# Substitutions in a minibinder against a putative oxidoreductase from Actinomycetes

Target, a putative oxidoreductase from Actinomycetes (possibly a single domain of it): MAKEAIRGPSRVAAREWGRYGIRVNVVVPNALSPAAADFRTAQPERFERMLKGIPLGRVGDPETDIGRAVVALASSDLGYMTGESIMLTGGA

Starting binder: MILLFRIFRDEDGKVKIEGARGDSEEEAREELEKMERGEVDAPVLDSPDAVKAFVRRALAEAAQ

The predicted pose of the binder on its target:
Amino acid sequence: MAKEAIRGPSRVAAREWGRYGIRVNVVVPNALSPAAADFRTAQPERFERMLKGIPLGRVGDPETDIGRAVVALASSDLGYMTGESIMLTGGA
Amino acid sequence: MILLFRIFRDEDGKVKIEGARGDSEEEAREELEKMERGEVDAPVLDSPDAVKAFVRRALAEAAQ
């Protein structure tokens, strides 16, 4: 079994700024950009095939799926979360 | 494309968010360091709508 000792730049920043009460987190989004919308229009069968690779069955909405999650990350409810990378990809 | 967020409280206790985007975590972290050093202006993400607008802009600028 492989042992993971992964240290990303976000963890370094979180360690350096934690003593100041500053939280640092990464979000990796999979969301409907203008380019993705153009792809859906130009190649709808390929787009649908891509959707089958997403467990939630859709590409994320920039505001409701990503932006709202970032707002939640800033809230005190997640005040202990720092140095994390968060995949917002619908499970992809 | 990734998004990196720095979340802190100002002198009044109000939550502040600074965001950067990059093609890698290293690139995004370098951008936040420039913001800390005052070499680039940090975007003001002082409302849910400002956060959402930042995300939309970052996604539009990415090659995805």

No experiment backs the structures or binding outcomes reported here; all are computed predictions.

## Step 1: L to F at position 4

L4, on the binder's first strand, rested against target S10 and V24 and was replaced with F. The binder bearing F4 was predicted to engage the target about as tightly as the parent sequence, here the starting design, did.

The ring kept both contacts and also reached target V26. The site apparently had room for a larger hydrophobic group but did not reward it. L4 stayed.

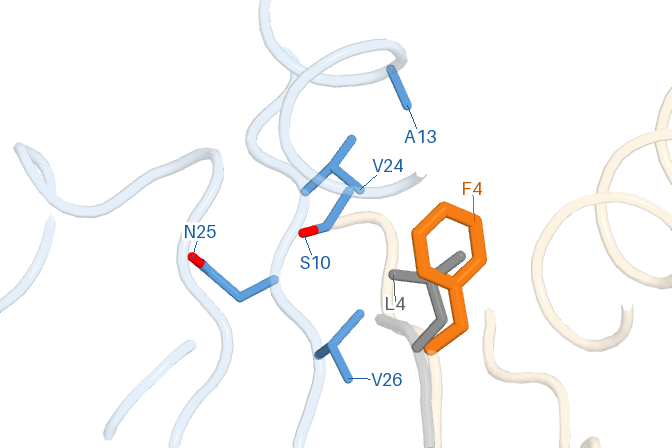
L to F at position 4 beside target S10, A13, V24, N25 and V26, with the old side chain gray, the new one orange and target residues blue. Dashes in these pictures mark polar contacts in a single prediction; some don't hold up in repeat predictions, and the text doesn't count them.

## Step 2: V to I at position 51

V51, on the binder's second helix, lay against target V70 and V71. Under the substitution to I, predicted binding was better.

I51 touched the same valines, while binder I17 lost contact with target A74 and binder V55 with target P62. Isoleucine is one carbon larger than valine and may have filled this hydrophobic patch more snugly, though the contacts alone did not show why it helped. The I51 design became the parent sequence.

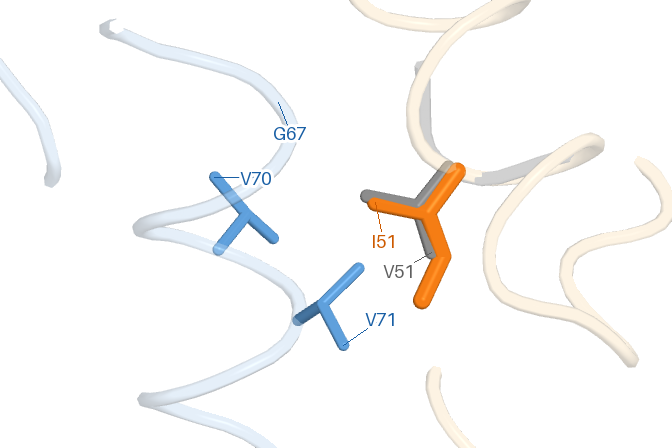
V to I at position 51, with target G67, V70 and V71.

## Step 3: I to V at position 2

Next came I2, near the start of the binder's first strand, where it leaned on target V26 and V28. The predicted call for V in its place: essentially no effect on binding.

V2 held on to V26 alone, and binder L4 picked up contact with that residue too. The V28 contact seemed dispensable. I2 was retained.

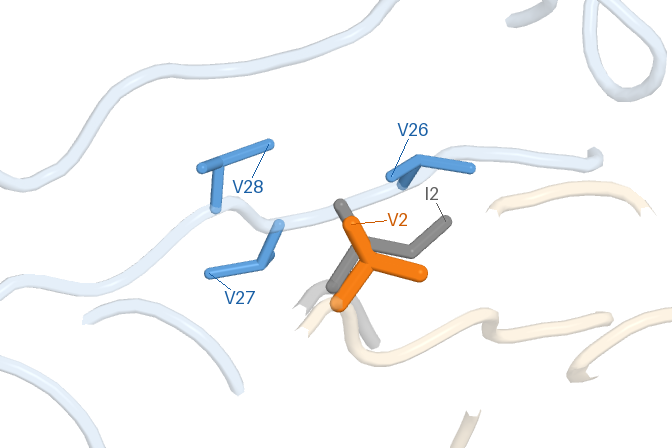
I to V at position 2, with target V26, V27 and V28.

## Step 4: I to S at position 2

The same I2, against target V26 and V28, was changed to the small, polar S. This binder was expected to hold the target about as tightly as the parent sequence did.

S2 only grazed target V26, V27 and V28. Binder L4 gained target V26 and binder I17 regained target A74, while binder R29 lost its contact with target A13 and its salt bridge to target E16. Since both V and S were tolerated, the side chain at position 2 probably contributed little. The substitution was not kept.

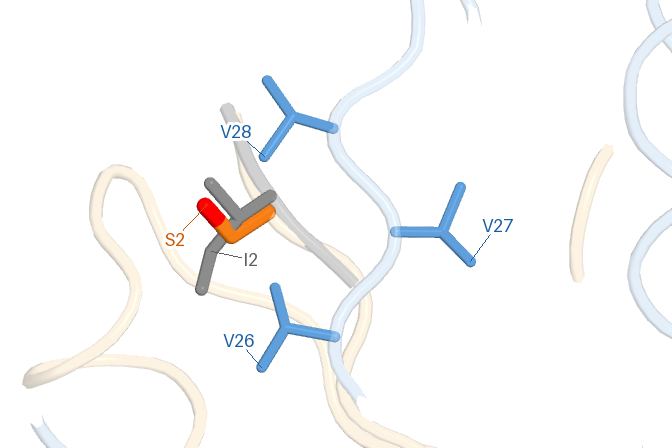
I to S at position 2, with target V26, V27 and V28.

## Step 5: V to T at position 55

Binder V55, on the second helix, sat against target I66, G67 and V70. With T there, modelled binding was worse.

T55 kept I66 and G67 but lost V70, and new contacts from binder L4, I17 and L59 did not compensate. Threonine is close to valine in shape, with a hydroxyl in place of a methyl. The likely cost was placing that hydroxyl on a nonpolar surface, where it would give up water without finding a partner. V55 stayed.

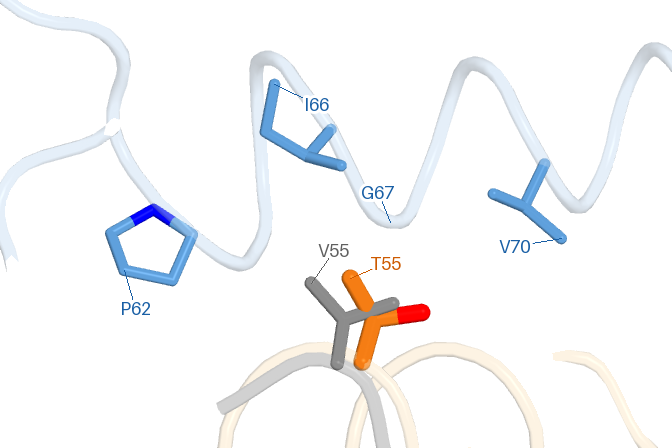
V to T at position 55, with target P62, I66, G67 and V70.

## Step 6: L to T at position 4

In the current parent sequence, binder L4 touched target S10. The substitution to T was predicted to reduce binding.

T4 contacted target V26 instead. Binder E33 also came against target W17 and close to target E16, a like charge. Given that F had been tolerated, a small polar side chain probably suited this valine-lined spot poorly, and the charge repulsion may have added to the loss. L4 was retained.

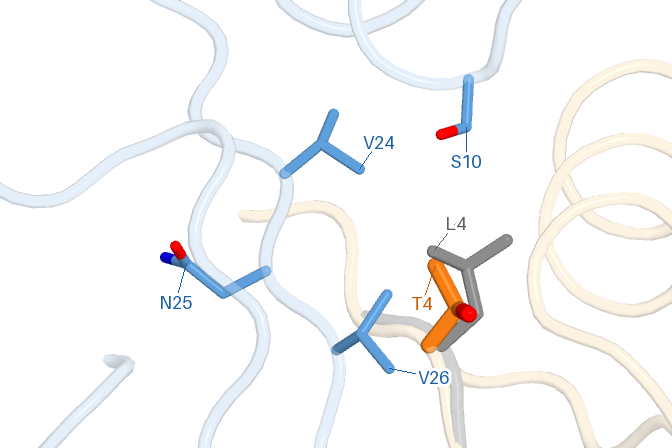
L to T at position 4, with target S10, V24, N25 and V26.

## Step 7: R to M at position 56

R56, on the binder's second helix, only brushed target P62 and E63, although it had formed a salt bridge with E63 in the starting design. The binder bearing M56 was predicted to engage the target about as tightly as the parent sequence did.

Methionine settled against both residues. Neither the positive charge nor the closer packing appeared to matter much here, and R56 stayed.

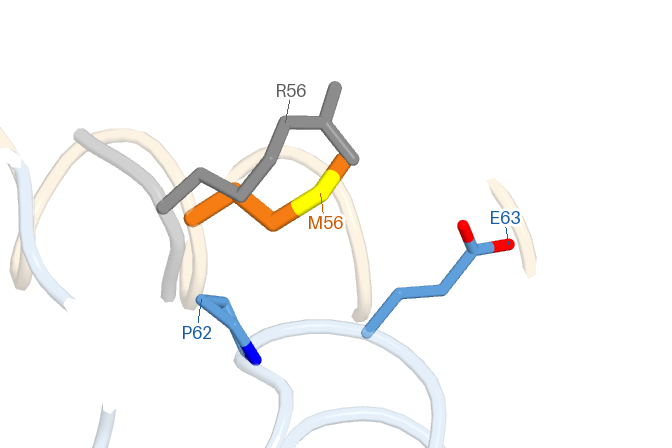
R to M at position 56, with target P62 and E63.

## Step 8: L to I at position 3

L3, on the binder's first strand, made a backbone-to-backbone hydrogen bond with target V27. Under the substitution to I, computed binding was worse.

The hydrogen bond persisted and binder L4 gained target V26, so the contacts did not account for the loss. Isoleucine branches at the beta carbon, next to the backbone, and may have fitted less well there than leucine, which branches farther out. L3 was kept.

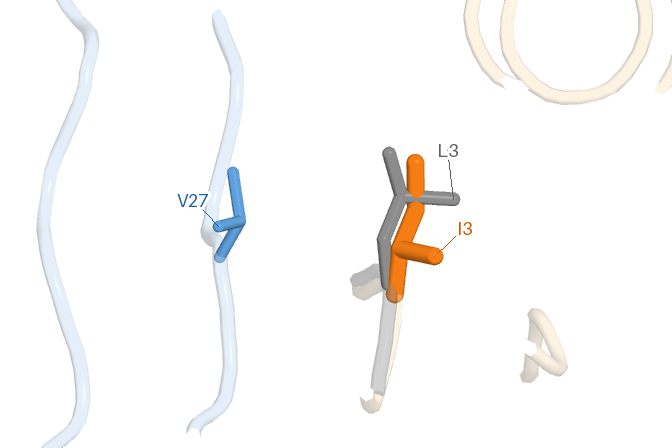
L to I at position 3, with target V27.

## Step 9: L to A at position 59

Binder L59, late in the second helix, nestled against target P29, A31 and P62. The predicted call for A at this position: weaker binding.

A59 made only glancing contact with target A31, L32, S33 and P34. Binder E26 gained target P9 and binder V55 gained target P62, but binder I2 lost target V26 and binder R29 lost target A13. A lone methyl group presumably could not fill the space between the prolines as leucine had. L59 stayed.

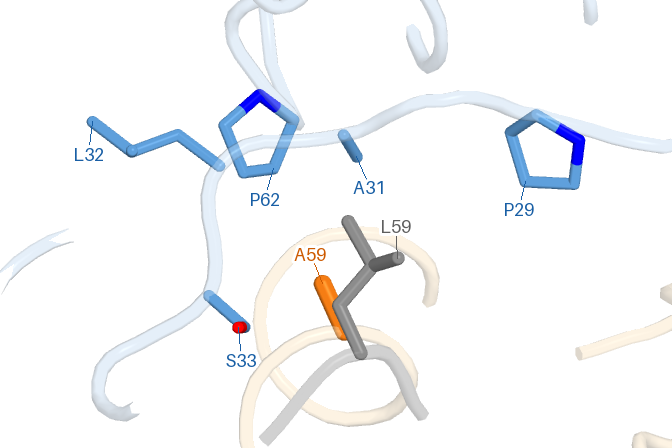
L to A at position 59, with target P29, A31, L32, S33 and P62.

## Step 10: A to N at position 63

A63, at the end of the binder's second helix, touched target A35. The binder carrying N63 was expected to engage the target about as well as the parent sequence did.

N63 had no lasting contact with the target, which suggested that this peripheral touch was worth little. A63 was retained.

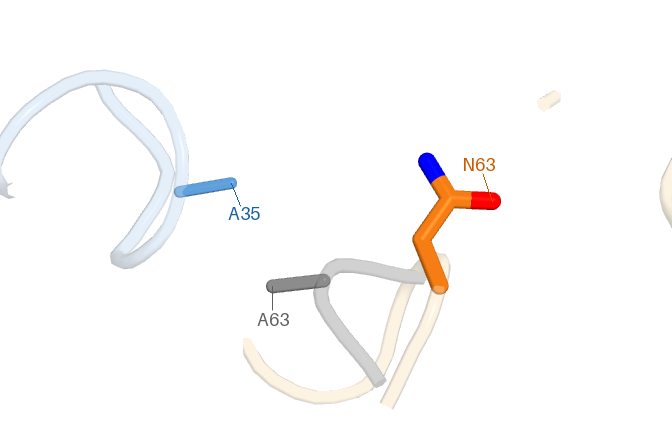
A to N at position 63, with target A35.

## Step 11: E to V at position 26

Binder E26, on the first helix, lay just within reach of target P9. With V in its place, predicted binding was essentially unaffected.

V26 of the binder likewise only skimmed P9. A hydrophobic side chain probably gained nothing because it buried so little target surface. E26 stayed.

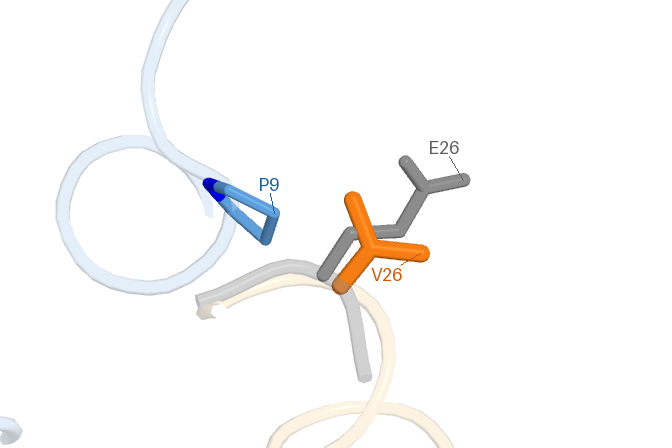
E to V at position 26, with target P9.

## Step 12: L to V at position 3

Binder L3, whose backbone was hydrogen-bonded to target V27, was this time changed to V. The predicted call: a large reduction in binding.

The backbone bond again survived. Binder L4 gained target V26, binder I17 gained target A74 and binder R29 lost target A13, but the same shifts had accompanied the neutral S at position 2, so they explained little. Both I and V are beta-branched, and the smaller fared worse. Leucine's shape and reach may therefore have mattered, perhaps in seating the strand. L3 was retained.

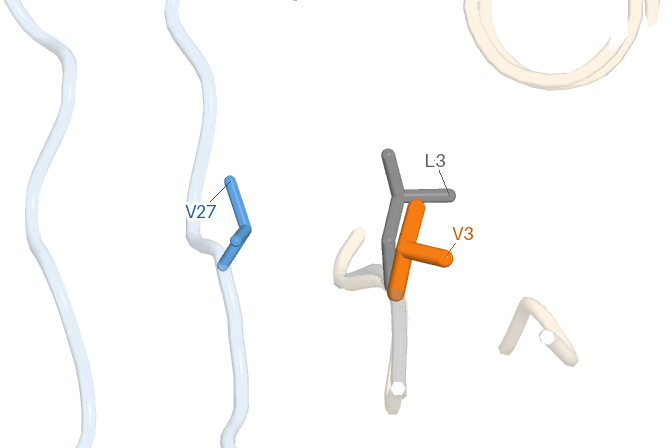
L to V at position 3, with target V27.

## Step 13: L to H at position 4

Binder L4, in contact with target S10, was replaced with H. The binder bearing H4 was predicted to engage the target less tightly than the parent sequence did.

H4 lay against target V24 and V26. The ring of F had been tolerated beside those residues, so bulk was an unlikely cause. As with T, polarity seemed the better explanation, since valine side chains offer histidine's nitrogens no hydrogen bonds. L4 stayed.

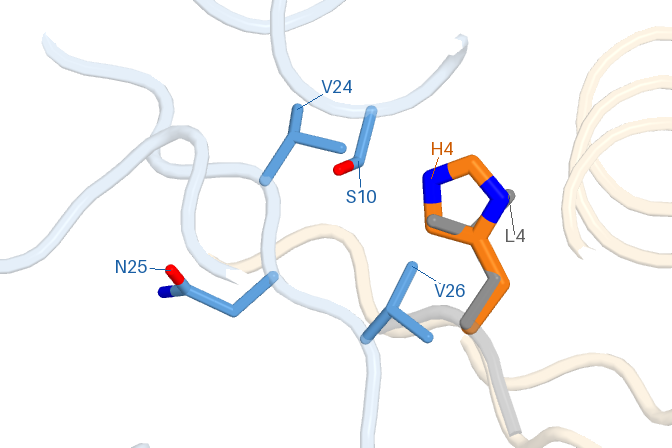
L to H at position 4, with target S10, V24, N25 and V26.

## Step 14: L to I at position 4

Binder L4, still against target S10, was exchanged for its isomer I. Under this substitution, modelled binding was about the same.

I4 touched target V24 and V26, just as H4 had. With F and I tolerated and T and H penalized, the position appeared to need hydrophobic character more than a particular shape. The parent sequence kept L4.

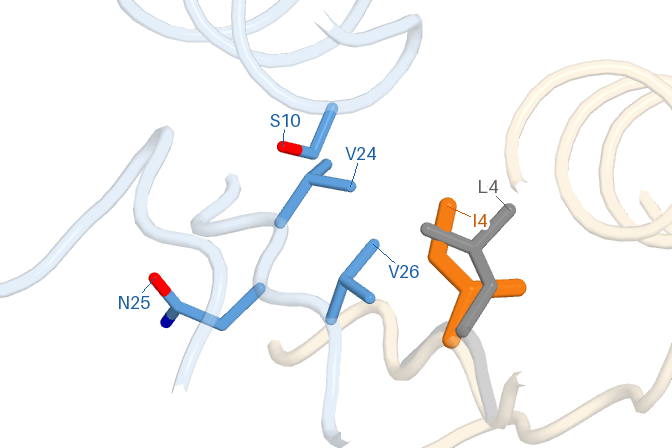
L to I at position 4, with target S10, V24, N25 and V26.

## Step 15: L to Q at position 59

Binder L59, set among target P29, A31 and P62, was changed to Q, which is similar in size but polar. This was predicted to reduce binding.

Q59 touched A31 and hydrogen-bonded to its backbone, but lost both prolines. Added contacts from binder L4, R29 and V55 did not make up the difference. Together with the result for A, this suggested that hydrophobic packing against the prolines was worth more than a new hydrogen bond. L59 was retained.

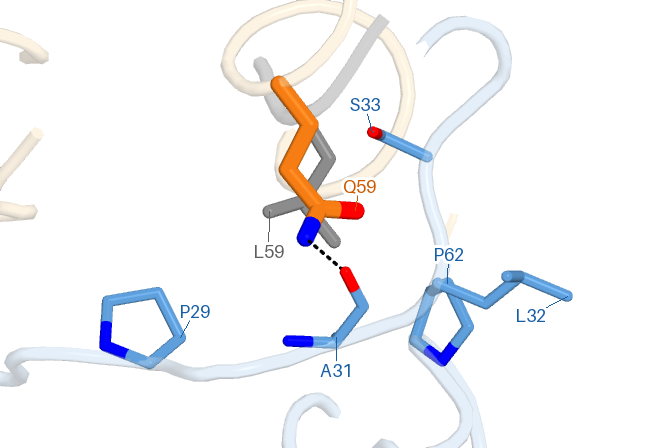
L to Q at position 59, with target P29, A31, L32, S33 and P62.

## Step 16: R to Y at position 29

R29, on the binder's first helix, lay along target P9 and A13, hydrogen-bonded to the P9 backbone and formed a salt bridge with target E16. The binder bearing Y29 was predicted to engage the target more tightly than the parent sequence did.

Tyrosine gave up both polar interactions, kept P9 and A13, and reached target W17. Binder L4 also gained target V26, and binder E26 closed in on target P9. An aromatic ring probably suited this largely nonpolar helix face better than a flexible, charged chain, whose salt bridge had already looked expendable in step 4. The design with I51 and Y29 became the parent sequence.

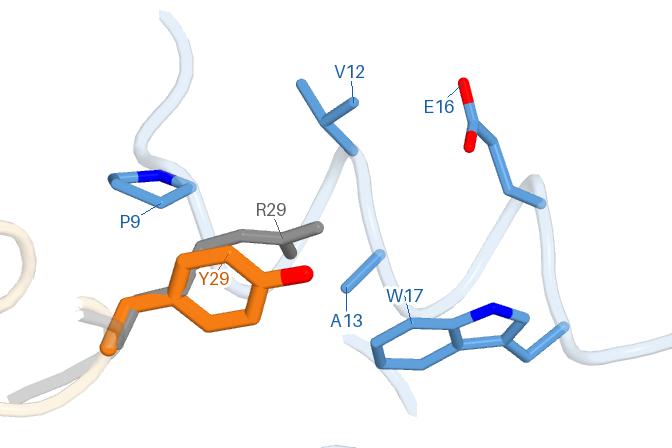
R to Y at position 29, with target P9, V12, A13, E16 and W17.

## Step 17: A to S at position 63

Binder A63, resting on target A35, was replaced with S. Under this substitution, computed binding was about unchanged.

S63 preserved the contact that N had lost, yet the outcomes were alike, so this end of the helix seemed to have little influence. A63 stayed.

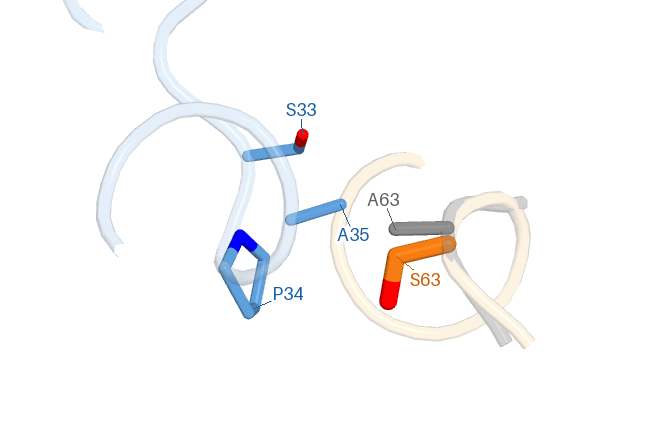
A to S at position 63, with target S33, P34 and A35.

## Step 18: G to Y at position 22

G22, on the binder's second strand, had no lasting contact with the target. The predicted call for Y there: weaker binding.

Y22 made no stable contact either, but its surroundings shifted. Binder E25 lost its hydrogen bond to target S10 and its contact with target V26, and binder E26 lost target P9. Meanwhile binder L4 gained target V24, binder A28 gained target P9, and binder Y29 hydrogen-bonded to the backbone of target E4. The effect was probably indirect, with a bulky ring in place of glycine disturbing the position of the first helix. G22 was kept.

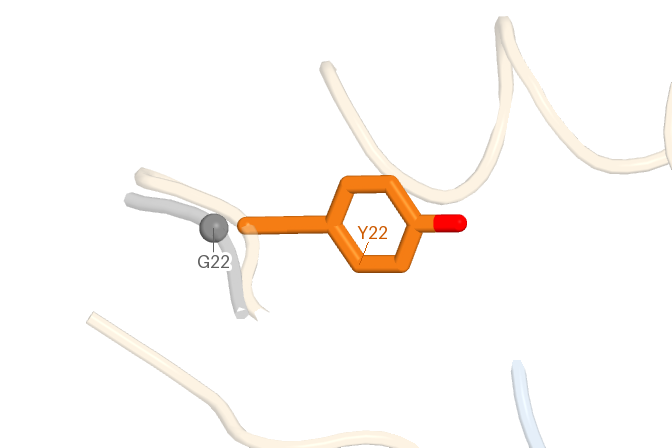
G to Y at position 22, with no target residue close enough to be drawn.

## The final design

The best design overall came from step 16 and carried V to I at position 51 and R to Y at position 29. It was predicted to bind far better than the starting design, and its interface was modelled with confidence.

Final binder: MILLFRIFRDEDGKVKIEGARGDSEEEAYEELEKMERGEVDAPVLDSPDAIKAFVRRALAEAAQ

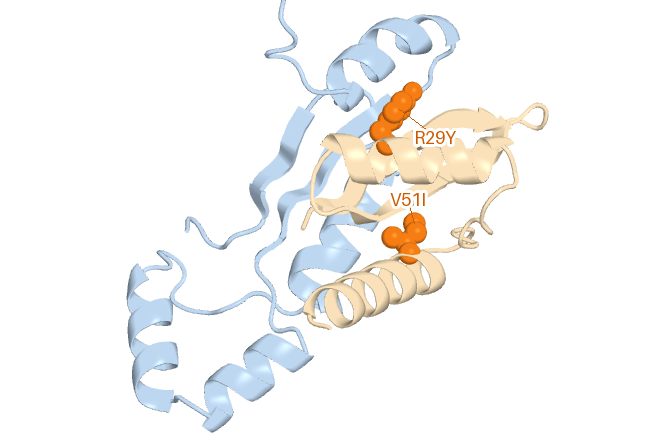
The whole final complex, with the target pale blue, the binder pale orange and the side chains that differ from the start shown as orange spheres.

## What this target wants from a binder

The predictions favored a strand paired with the target's own, flanked by helices offering hydrophobic side chains. The backbones of binder L3, F5 and I7 hydrogen-bonded to target V27, N25 and R23, respectively. F5 also packed against target V27 and V70, and I7 against target R23, L73 and A74, though neither was varied. Position 3 favored leucine over beta-branched I and especially V. Position 4 accepted hydrophobic L, F or I, but not polar T or H.

On the binder's second helix, the models favored I at 51 against target V70 and V71, nonpolar V at 55 against target I66, G67 and V70, and a full-sized hydrophobic L at 59 among target P29, A31 and P62. On the first helix, they favored aromatic Y over R at 29, against target P9, A13 and W17. Binder positions 2, 26, 56 and 63 tolerated the substitutions tried.

The predictions argued against putting polar groups at binder positions 4, 55 and 59, shrinking the side chains at 3 and 59, and replacing G22 with a bulky residue. Overall, they favored well-fitted nonpolar contact over a side-chain salt bridge or hydrogen bond made at its expense.